Designing a nanobody against ribosomal protein L29

Let us begin with an arginine. It projects from a helix of our target, the 50S ribosomal protein L29 from Coriobacteriia, with acidic residues on one side and leucines and isoleucines nearby.

Here is the target: MSADSAEAATRLAAYDAFARDVRSELAQTGERMERLRSQGKVKSATYRQLFAIRSILRDIDRRLAERGL

And here is the starting nanobody, our binder: QVQLQESGGGLVQAGGSLRLSCAASGRPISSRAMGWFRQAPGKEREFVAAISRNGGSTKYVDSVKGRFTISRDNSKNTVYLEMNSLKPEDTAVYYCGAGTSIGLGVYSPELVDYWGQGTQVTVSS

The two are predicted to dock like this:
């Protein structure tokens, strides 16, 4: 195994982890928003911040999906 | 993943001081806002202090302003809470929390991605 091949595998694993983290965080954000919604807290500052976070994660996920990732 | 471990808790007399540490492992915490929360018996976990990812902005619950100072050292992957002029009402389990990867604030438990196990602080009168 050459140093170049090991470096490439390391970089690929990091990119894969990034994509996986985006999807995991998106799911988690949705669950948090649903809990707050069920408690009648959709006008809270926390809910608003989660809404913005979800929007950003959705955009990143869309860009990943456009590249087959 | 991020693992957080608090230390520095203990028993102290009213008016005393403690310094809590929160050491992170797994991944760096440098990209996340960090916070301290506390939970007294029978109460909900409440916000105490937060610090932005680069340390440039801090926020405190009113009851601790002027007494507590949050800080971070990203090179050591560690967050601190300096607690001075402690009162019996500060008695609680103190938890370190790592915020979301994107959000700048970590002022409520629902904005925390990773929690530590907690460290007990007991302030005797």
């Amino acid at each position: 195994m050459s140093a170049d091949s090991a470096e490439a595998a390391t970089r690929l694993a990091a990119y894969d982890a990034f994509a996986r983290d985006v999807r995991s965080e998106l799911a988690q954000t949705g669950e948090r928003m649903e809990r707050l919604r069920s408690q009648g807290k959709v006008k809270s500052a926390t809910y608003r911040q989660l809404f913005a976070i979800r929007s950003i994660l959705r955009d990143i996920d869309r860009r990943l999906a456009e590249r087959g990732l | 993943q991020v693992q957080l471990q608090e230390s520095g808790g203990g028993l102290v007399q009213a008016g005393g001081s403690l310094r809590l540490s929160c050491a992170a492992s797994g991944r760096p915490i440098s990209s996340r806002a960090m916070g301290w929360f506390r939970q007294a018996p029978g109460k909900e976990r409440e916000f105490v202090a937060a610090i932005s990812r680069n340390g440039g902005s801090t926020k405190y619950v009113d009851s601790v302003k002027g007494r507590f100072t949050i800080s971070r050292d990203n090179s050591k992957n560690t967050v601190y809470l300096e607690m001075n002029s402690l009162k019996p009402e500060d008695t609680a389990v103190y938890y370190c929390g790592a915020g979301t990867s994107i959000g700048l604030g970590v002022y409520s438990p629902e904005l925390v991605d990773y929690w530590g196990q907690g460290t007990q602080v007991t302030v005797s009168s």

Numbering is sequential along each chain, with no antibody scheme. All structures and outcomes come from prediction, and none from an assay.

That arginine is the target's Arg32, which meets the binder's CDR3 loop through a salt bridge and backbone hydrogen bonds. The binder has its own Arg32, in CDR1. Mutations are always in the binder, in CDR3 unless I say otherwise, and each round builds on the running best.

Round 1. We start with p.Ser101Arg, replacing a serine that hydrogen-bonds to the target's Glu25. The prediction classifies this mutant as affinity-reducing. The arginine forms a salt bridge with the target's Asp21, and the binder's Leu104 gains a backbone hydrogen bond, but the binder's Thr100 leaves the target's Ile53. The long side chain may unsettle the loop, and we keep the serine.

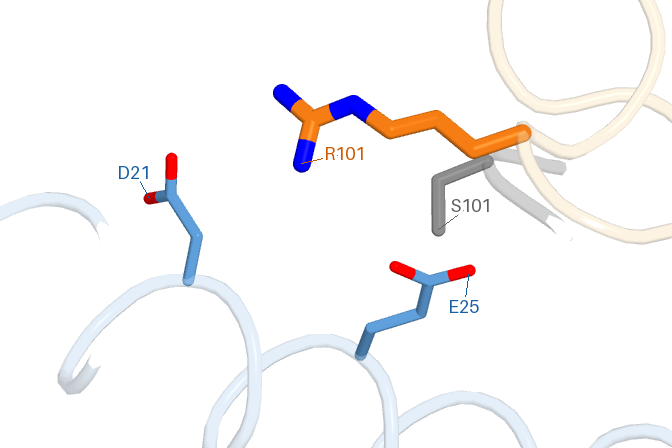
Here is p.Ser101Arg near the target's Asp21 and Glu25, with the old side chain gray, the new one orange and target residues blue. Dashes in these pictures mark polar contacts in a single prediction; some don't hold up in repeat predictions, and the text doesn't count them.

Round 2. Next is p.Ser108Thr, where the serine hydrogen-bonds to the target's Thr46. The predicted affinity trails that of the running best. Threonine keeps that bond, but the binder's Gly105 loses its bond to the target's Gln49, and the binder's Tyr107 lets go of the target's Ala45. An extra methyl group probably crowds this turn, so serine stays.

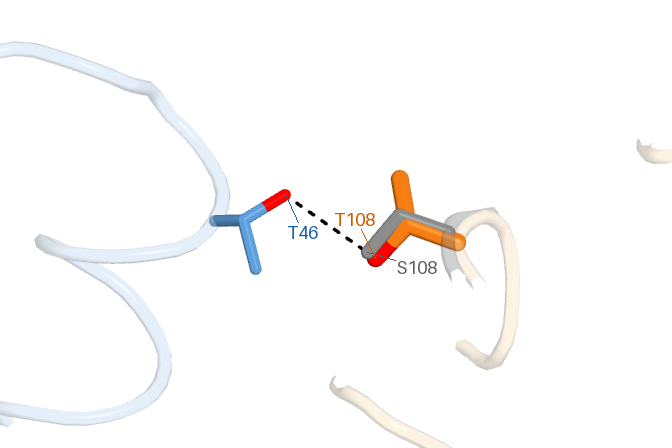
We see p.Ser108Thr beside the target's Thr46.

Round 3. In CDR1 we try p.Arg27Lys/p.Arg32Pro. The binder's Arg27 pairs with the target's Asp21, while its Arg32 only grazes the target's Glu25. With both mutations in place, the target is predicted to be engaged far worse. No reliable complex emerges, and we drop the pair. Proline may distort CDR1, or lysine may pair less well.

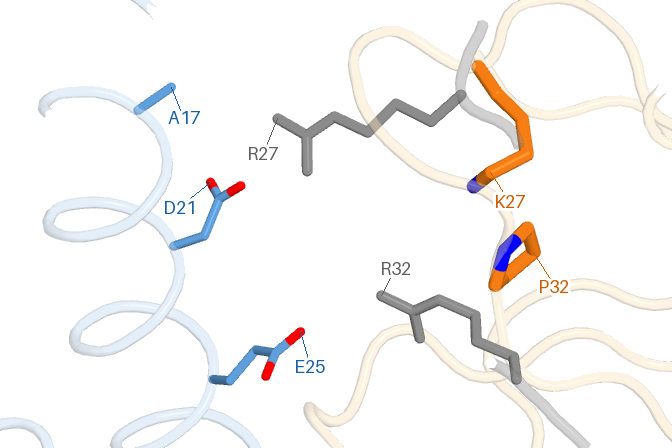
This is p.Arg27Lys/p.Arg32Pro with the target's Ala17, Asp21 and Glu25.

Round 4. Now take p.Ser101Ala/p.Ile102Trp. The serine bonds to the target's Glu25, and the isoleucine rests on its Ile56 and Leu57. This variant is expected to bind far less avidly than the running best. Its placement is uncertain, and we set it aside. Either the lost hydroxyl or tryptophan's bulk could be responsible.

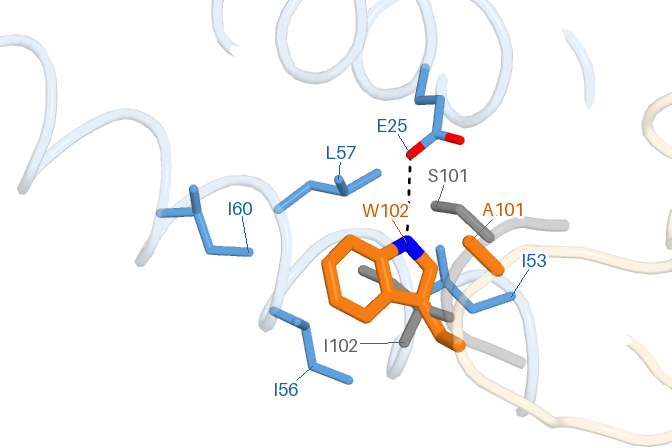
Here p.Ser101Ala/p.Ile102Trp appears with the target's Glu25, Ile53, Ile56, Leu57 and Ile60.

Round 5. With p.Ser101Asp/p.Asp113Leu we change that serine again, along with the aspartate that forms the salt bridge to the target's Arg32. If this goes ahead, the model says, the running best will be outperformed. Leu113 lies against the target's Glu25, Gln28 and Arg32, while Asp101 keeps a backbone-mediated bond to Glu25. The binder's Tyr114 also gains a hold on Glu25, although its Glu110 loses a salt bridge to the target's Arg35. Covering the carbon stems of polar side chains may pay here, but neither mutation can claim sole credit. We carry both forward.

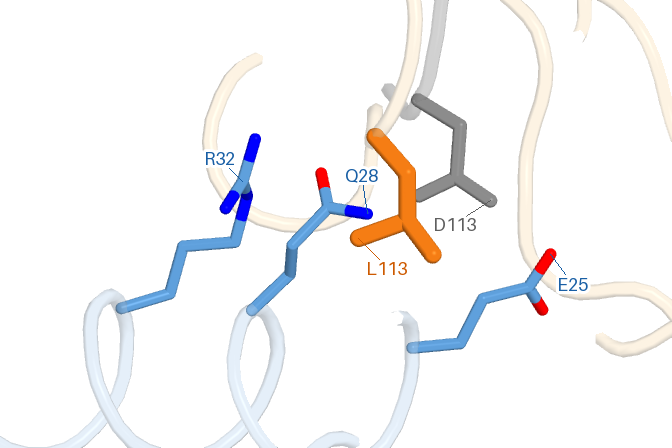
We see p.Asp113Leu against the target's Glu25, Gln28 and Arg32.

Round 6. Consider p.Leu104Arg/p.Leu113Glu. Leu104 touches the target's Ile53, and Leu113 covers the patch we just saw. Introducing these mutations sharply lowers the predicted affinity. The model cannot settle on a complex, possibly because two nonpolar contacts become charged at once. Both leucines stay.

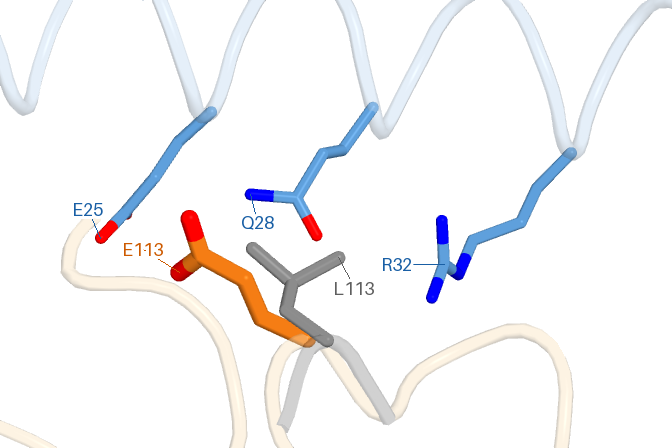
Here p.Leu113Glu is laid onto the earlier design's pose, by the target's Glu25, Gln28 and Arg32.

Round 7. Next comes p.Asp101Pro/p.Leu111Arg. Asp101 has its backbone bond to the target's Glu25, and Leu111 nestles among the target's Thr46, Gln49 and Leu50. The computed classification is strongly affinity-reducing. With no dependable structure, I can only suggest that proline constrains the loop or that arginine suits the leucine's niche poorly. We keep neither.

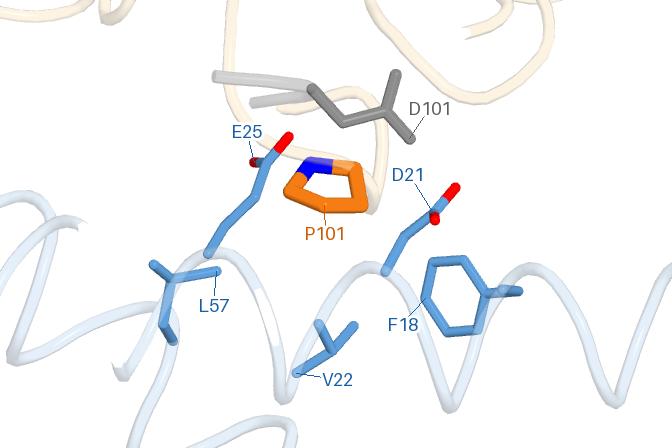
This is p.Asp101Pro with the target's Phe18, Asp21, Val22, Glu25 and Leu57.

Round 8. We try p.Ile102Glu alone, where the isoleucine now contacts the target's Ile53 and Ile56. The predicted affinity falls far short of the running best's. No convincing pose results, and isoleucine stays. In this background, a new negative charge next to the binder's Asp101 and a nonpolar patch may be too costly.

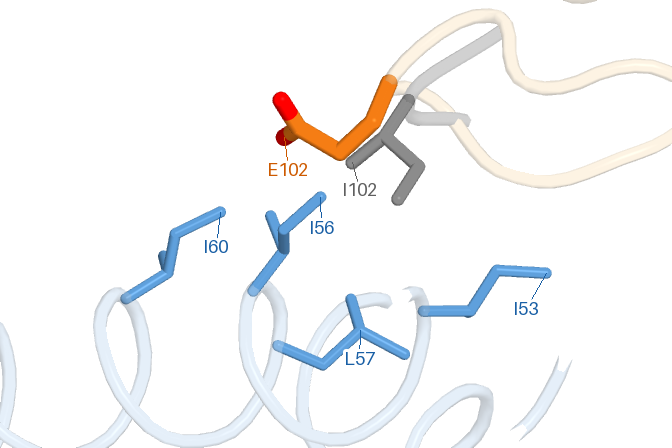
We see p.Ile102Glu by the target's Ile53, Ile56, Leu57 and Ile60.

Round 9. Now we have p.Arg32Pro/p.Ser108Arg. The binder's Arg32 in CDR1 currently forms a salt bridge with the target's Glu25, and Ser108 bonds to the target's Thr46. With these in place, the modelled engagement is much poorer. The pose is again unreliable, and we move on without them. Losing the bridge and crowding position 108 are both plausible causes.

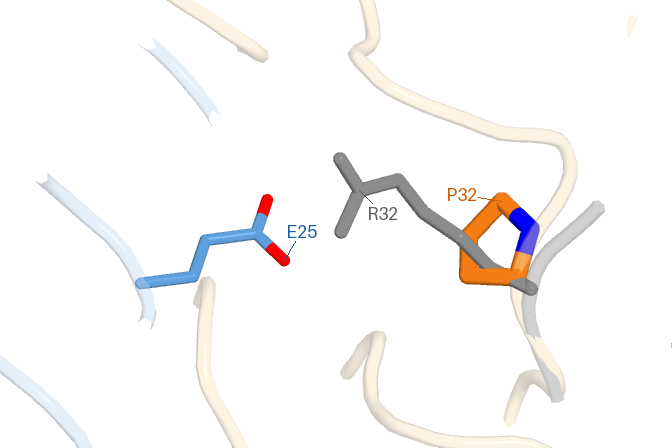
Here the binder's p.Arg32Pro is laid onto the earlier design's pose, near the target's Glu25.

Round 10. The pair p.Arg32Gln/p.Leu111Ser alters that same CDR1 arginine and the leucine that sits on the target's Thr46, Gln49 and Leu50. This variant is predicted to bind much less avidly. It yields no trustworthy complex and is dropped. Serine would leave the leucine's niche largely empty, but the missing charge could matter too.

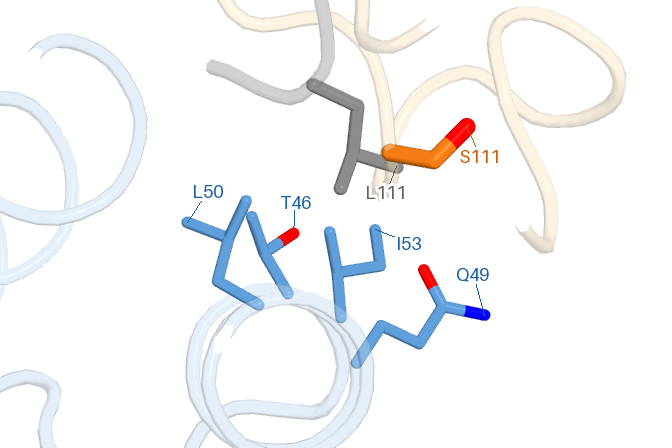
This is p.Leu111Ser with the target's Thr46, Gln49, Leu50 and Ile53.

Round 11. Take p.Asp101Asn, at the residue with the backbone bond to the target's Glu25. Going ahead with it is predicted to beat the running best. Asparagine retains the bond and also leans against Glu25, while the binder's Ile102 regains the target's Leu57. The likely reason is that it keeps aspartate's shape without a negative charge beside the target's acids. We carry it forward.

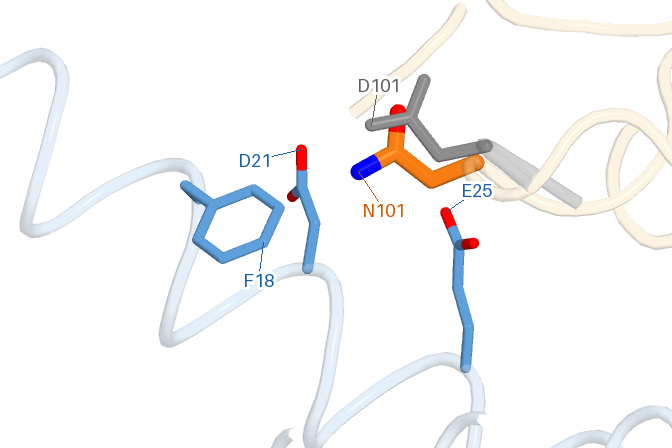
We see p.Asp101Asn near the target's Phe18, Asp21 and Glu25.

Round 12. Next is p.Ser108Ile/p.Glu110Asp. Ser108 bonds to the target's Thr46, while Glu110 touches the target's Leu36 and bonds through its backbone to the target's Arg32. Introducing the pair greatly lowers the computed affinity. Both new residues press on Thr46, and the bond to Arg32 survives. However, the binder's Thr100 and Ile102 leave the target's Ile53, and its Gly105 releases the target's Gln49. The loop seems to be displaced, and we keep neither mutation.

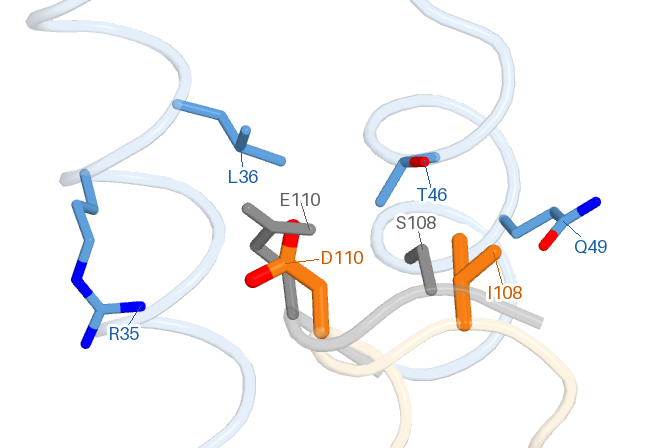
Here p.Ser108Ile/p.Glu110Asp appears with the target's Arg35, Leu36, Thr46 and Gln49.

Round 13. Now we try p.Glu110Asp alone, at the same contacts with the target's Arg32 and Leu36. The prediction classifies it as roughly affinity-neutral. Aspartate keeps both contacts and adds a salt bridge to the target's Arg35, but the binder's Ser108 loses its bond to the target's Thr46. These may cancel, and glutamate stays. This points to Ile108, alone or in combination, as the trouble in round 12.

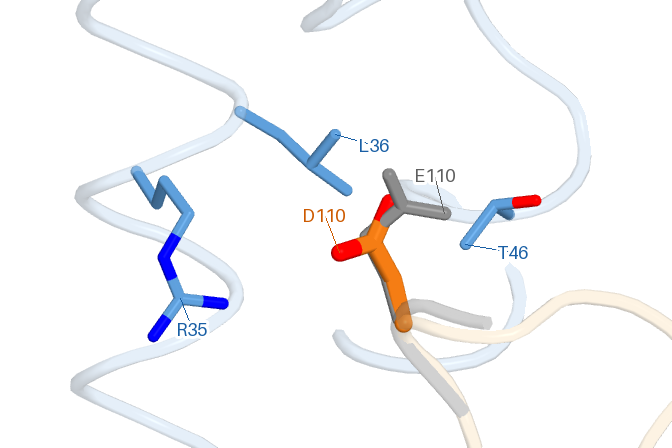
This is p.Glu110Asp by the target's Arg35, Leu36 and Thr46.

Round 14. Consider p.Thr100Phe/p.Ile102Glu. The threonine touches the target's Ile53, and the isoleucine touches its Ile53, Ile56 and Leu57. The predicted affinity exceeds that of the running best, and we carry both forward. Phenylalanine spans the target's Glu25, Thr29, Arg32 and Ile53, although the binder's Arg32 and Asn101 lose their bonds to Glu25. Glutamate keeps the isoleucine's contacts, despite lying near the like-charged Glu25. Why the contrast with round 8? The ring's broad packing may compensate, and the neighbor at 101 is now neutral, but we cannot separate these effects.

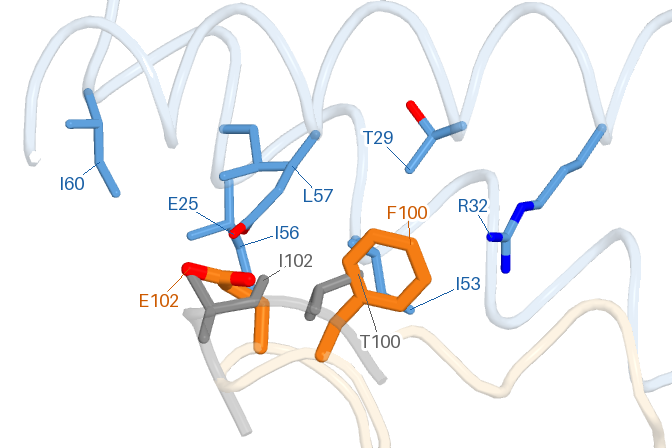
We see p.Thr100Phe/p.Ile102Glu with the target's Glu25, Thr29, Arg32, Ile53, Ile56 and Leu57.

Round 15. We turn to p.Val112Gln, where the valine's backbone bonds to the target's Arg32. With glutamine in place, the target is predicted to be engaged far worse. The backbone bond remains, so the contacts do not explain the loss. Valine, which may help shape the loop, stays.

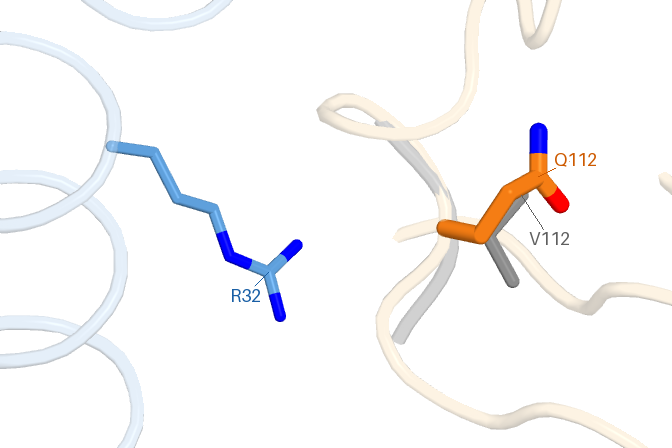
Here is p.Val112Gln beside the target's Arg32.

Round 16. With p.Val112Lys we replace the same valine, still bonded to the target's Arg32. This variant is expected to bind far less avidly than the running best. No reliable pose emerges, and we keep valine. Repulsion from the arginine may contribute, but neutral glutamine also fared badly, suggesting a preference for a compact, nonpolar residue.

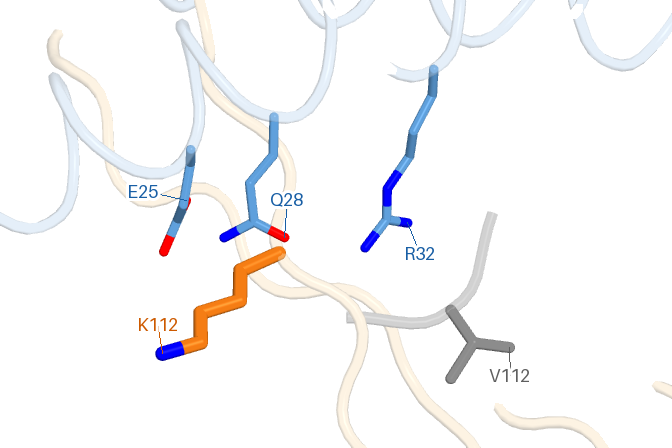
Here p.Val112Lys is laid onto the earlier design's pose, near the target's Glu25, Gln28 and Arg32.

The overall best is the design from round 14, carrying p.Thr100Phe/p.Ser101Asn/p.Ile102Glu/p.Asp113Leu. It has a confidently modelled interface and is predicted to bind far better than the starting nanobody.

Here is its sequence: QVQLQESGGGLVQAGGSLRLSCAASGRPISSRAMGWFRQAPGKEREFVAAISRNGGSTKYVDSVKGRFTISRDNSKNTVYLEMNSLKPEDTAVYYCGAGFNEGLGVYSPELVLYWGQGTQVTVSS

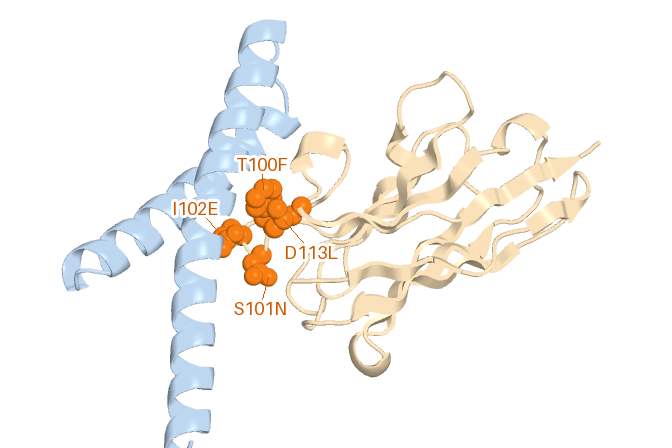
The whole final complex shows the target in pale blue, the binder in pale orange and the side chains that differ from the start as orange spheres.

So what does this target want? The predictions favor a CDR3 that lays nonpolar side chains across its helices: phenylalanine at 100 reaching from the target's Glu25 to Ile53, leucine at 111 on Leu50, and leucine at 113 on Glu25. That advice rests on paired mutations. Around this core, the binder's Leu104, Gly105 and Tyr107 hydrogen-bond to the target's Gln49, the backbone at 110 and 112 holds the target's Arg32, and the binder's Arg27 pairs with the target's Asp21.

The predictions also favor a modest, neutral polar residue at 101, serine at 108 and valine at 112, while either acid serves at 110. Position 102 covers the target's Ile53, Ile56 and Leu57, and accepts glutamate only in the design that also has Phe100 and Asn101. They argue against anything larger at 108, against long polar side chains at 112, and against counting on a new salt bridge when it disturbs the contacts around it.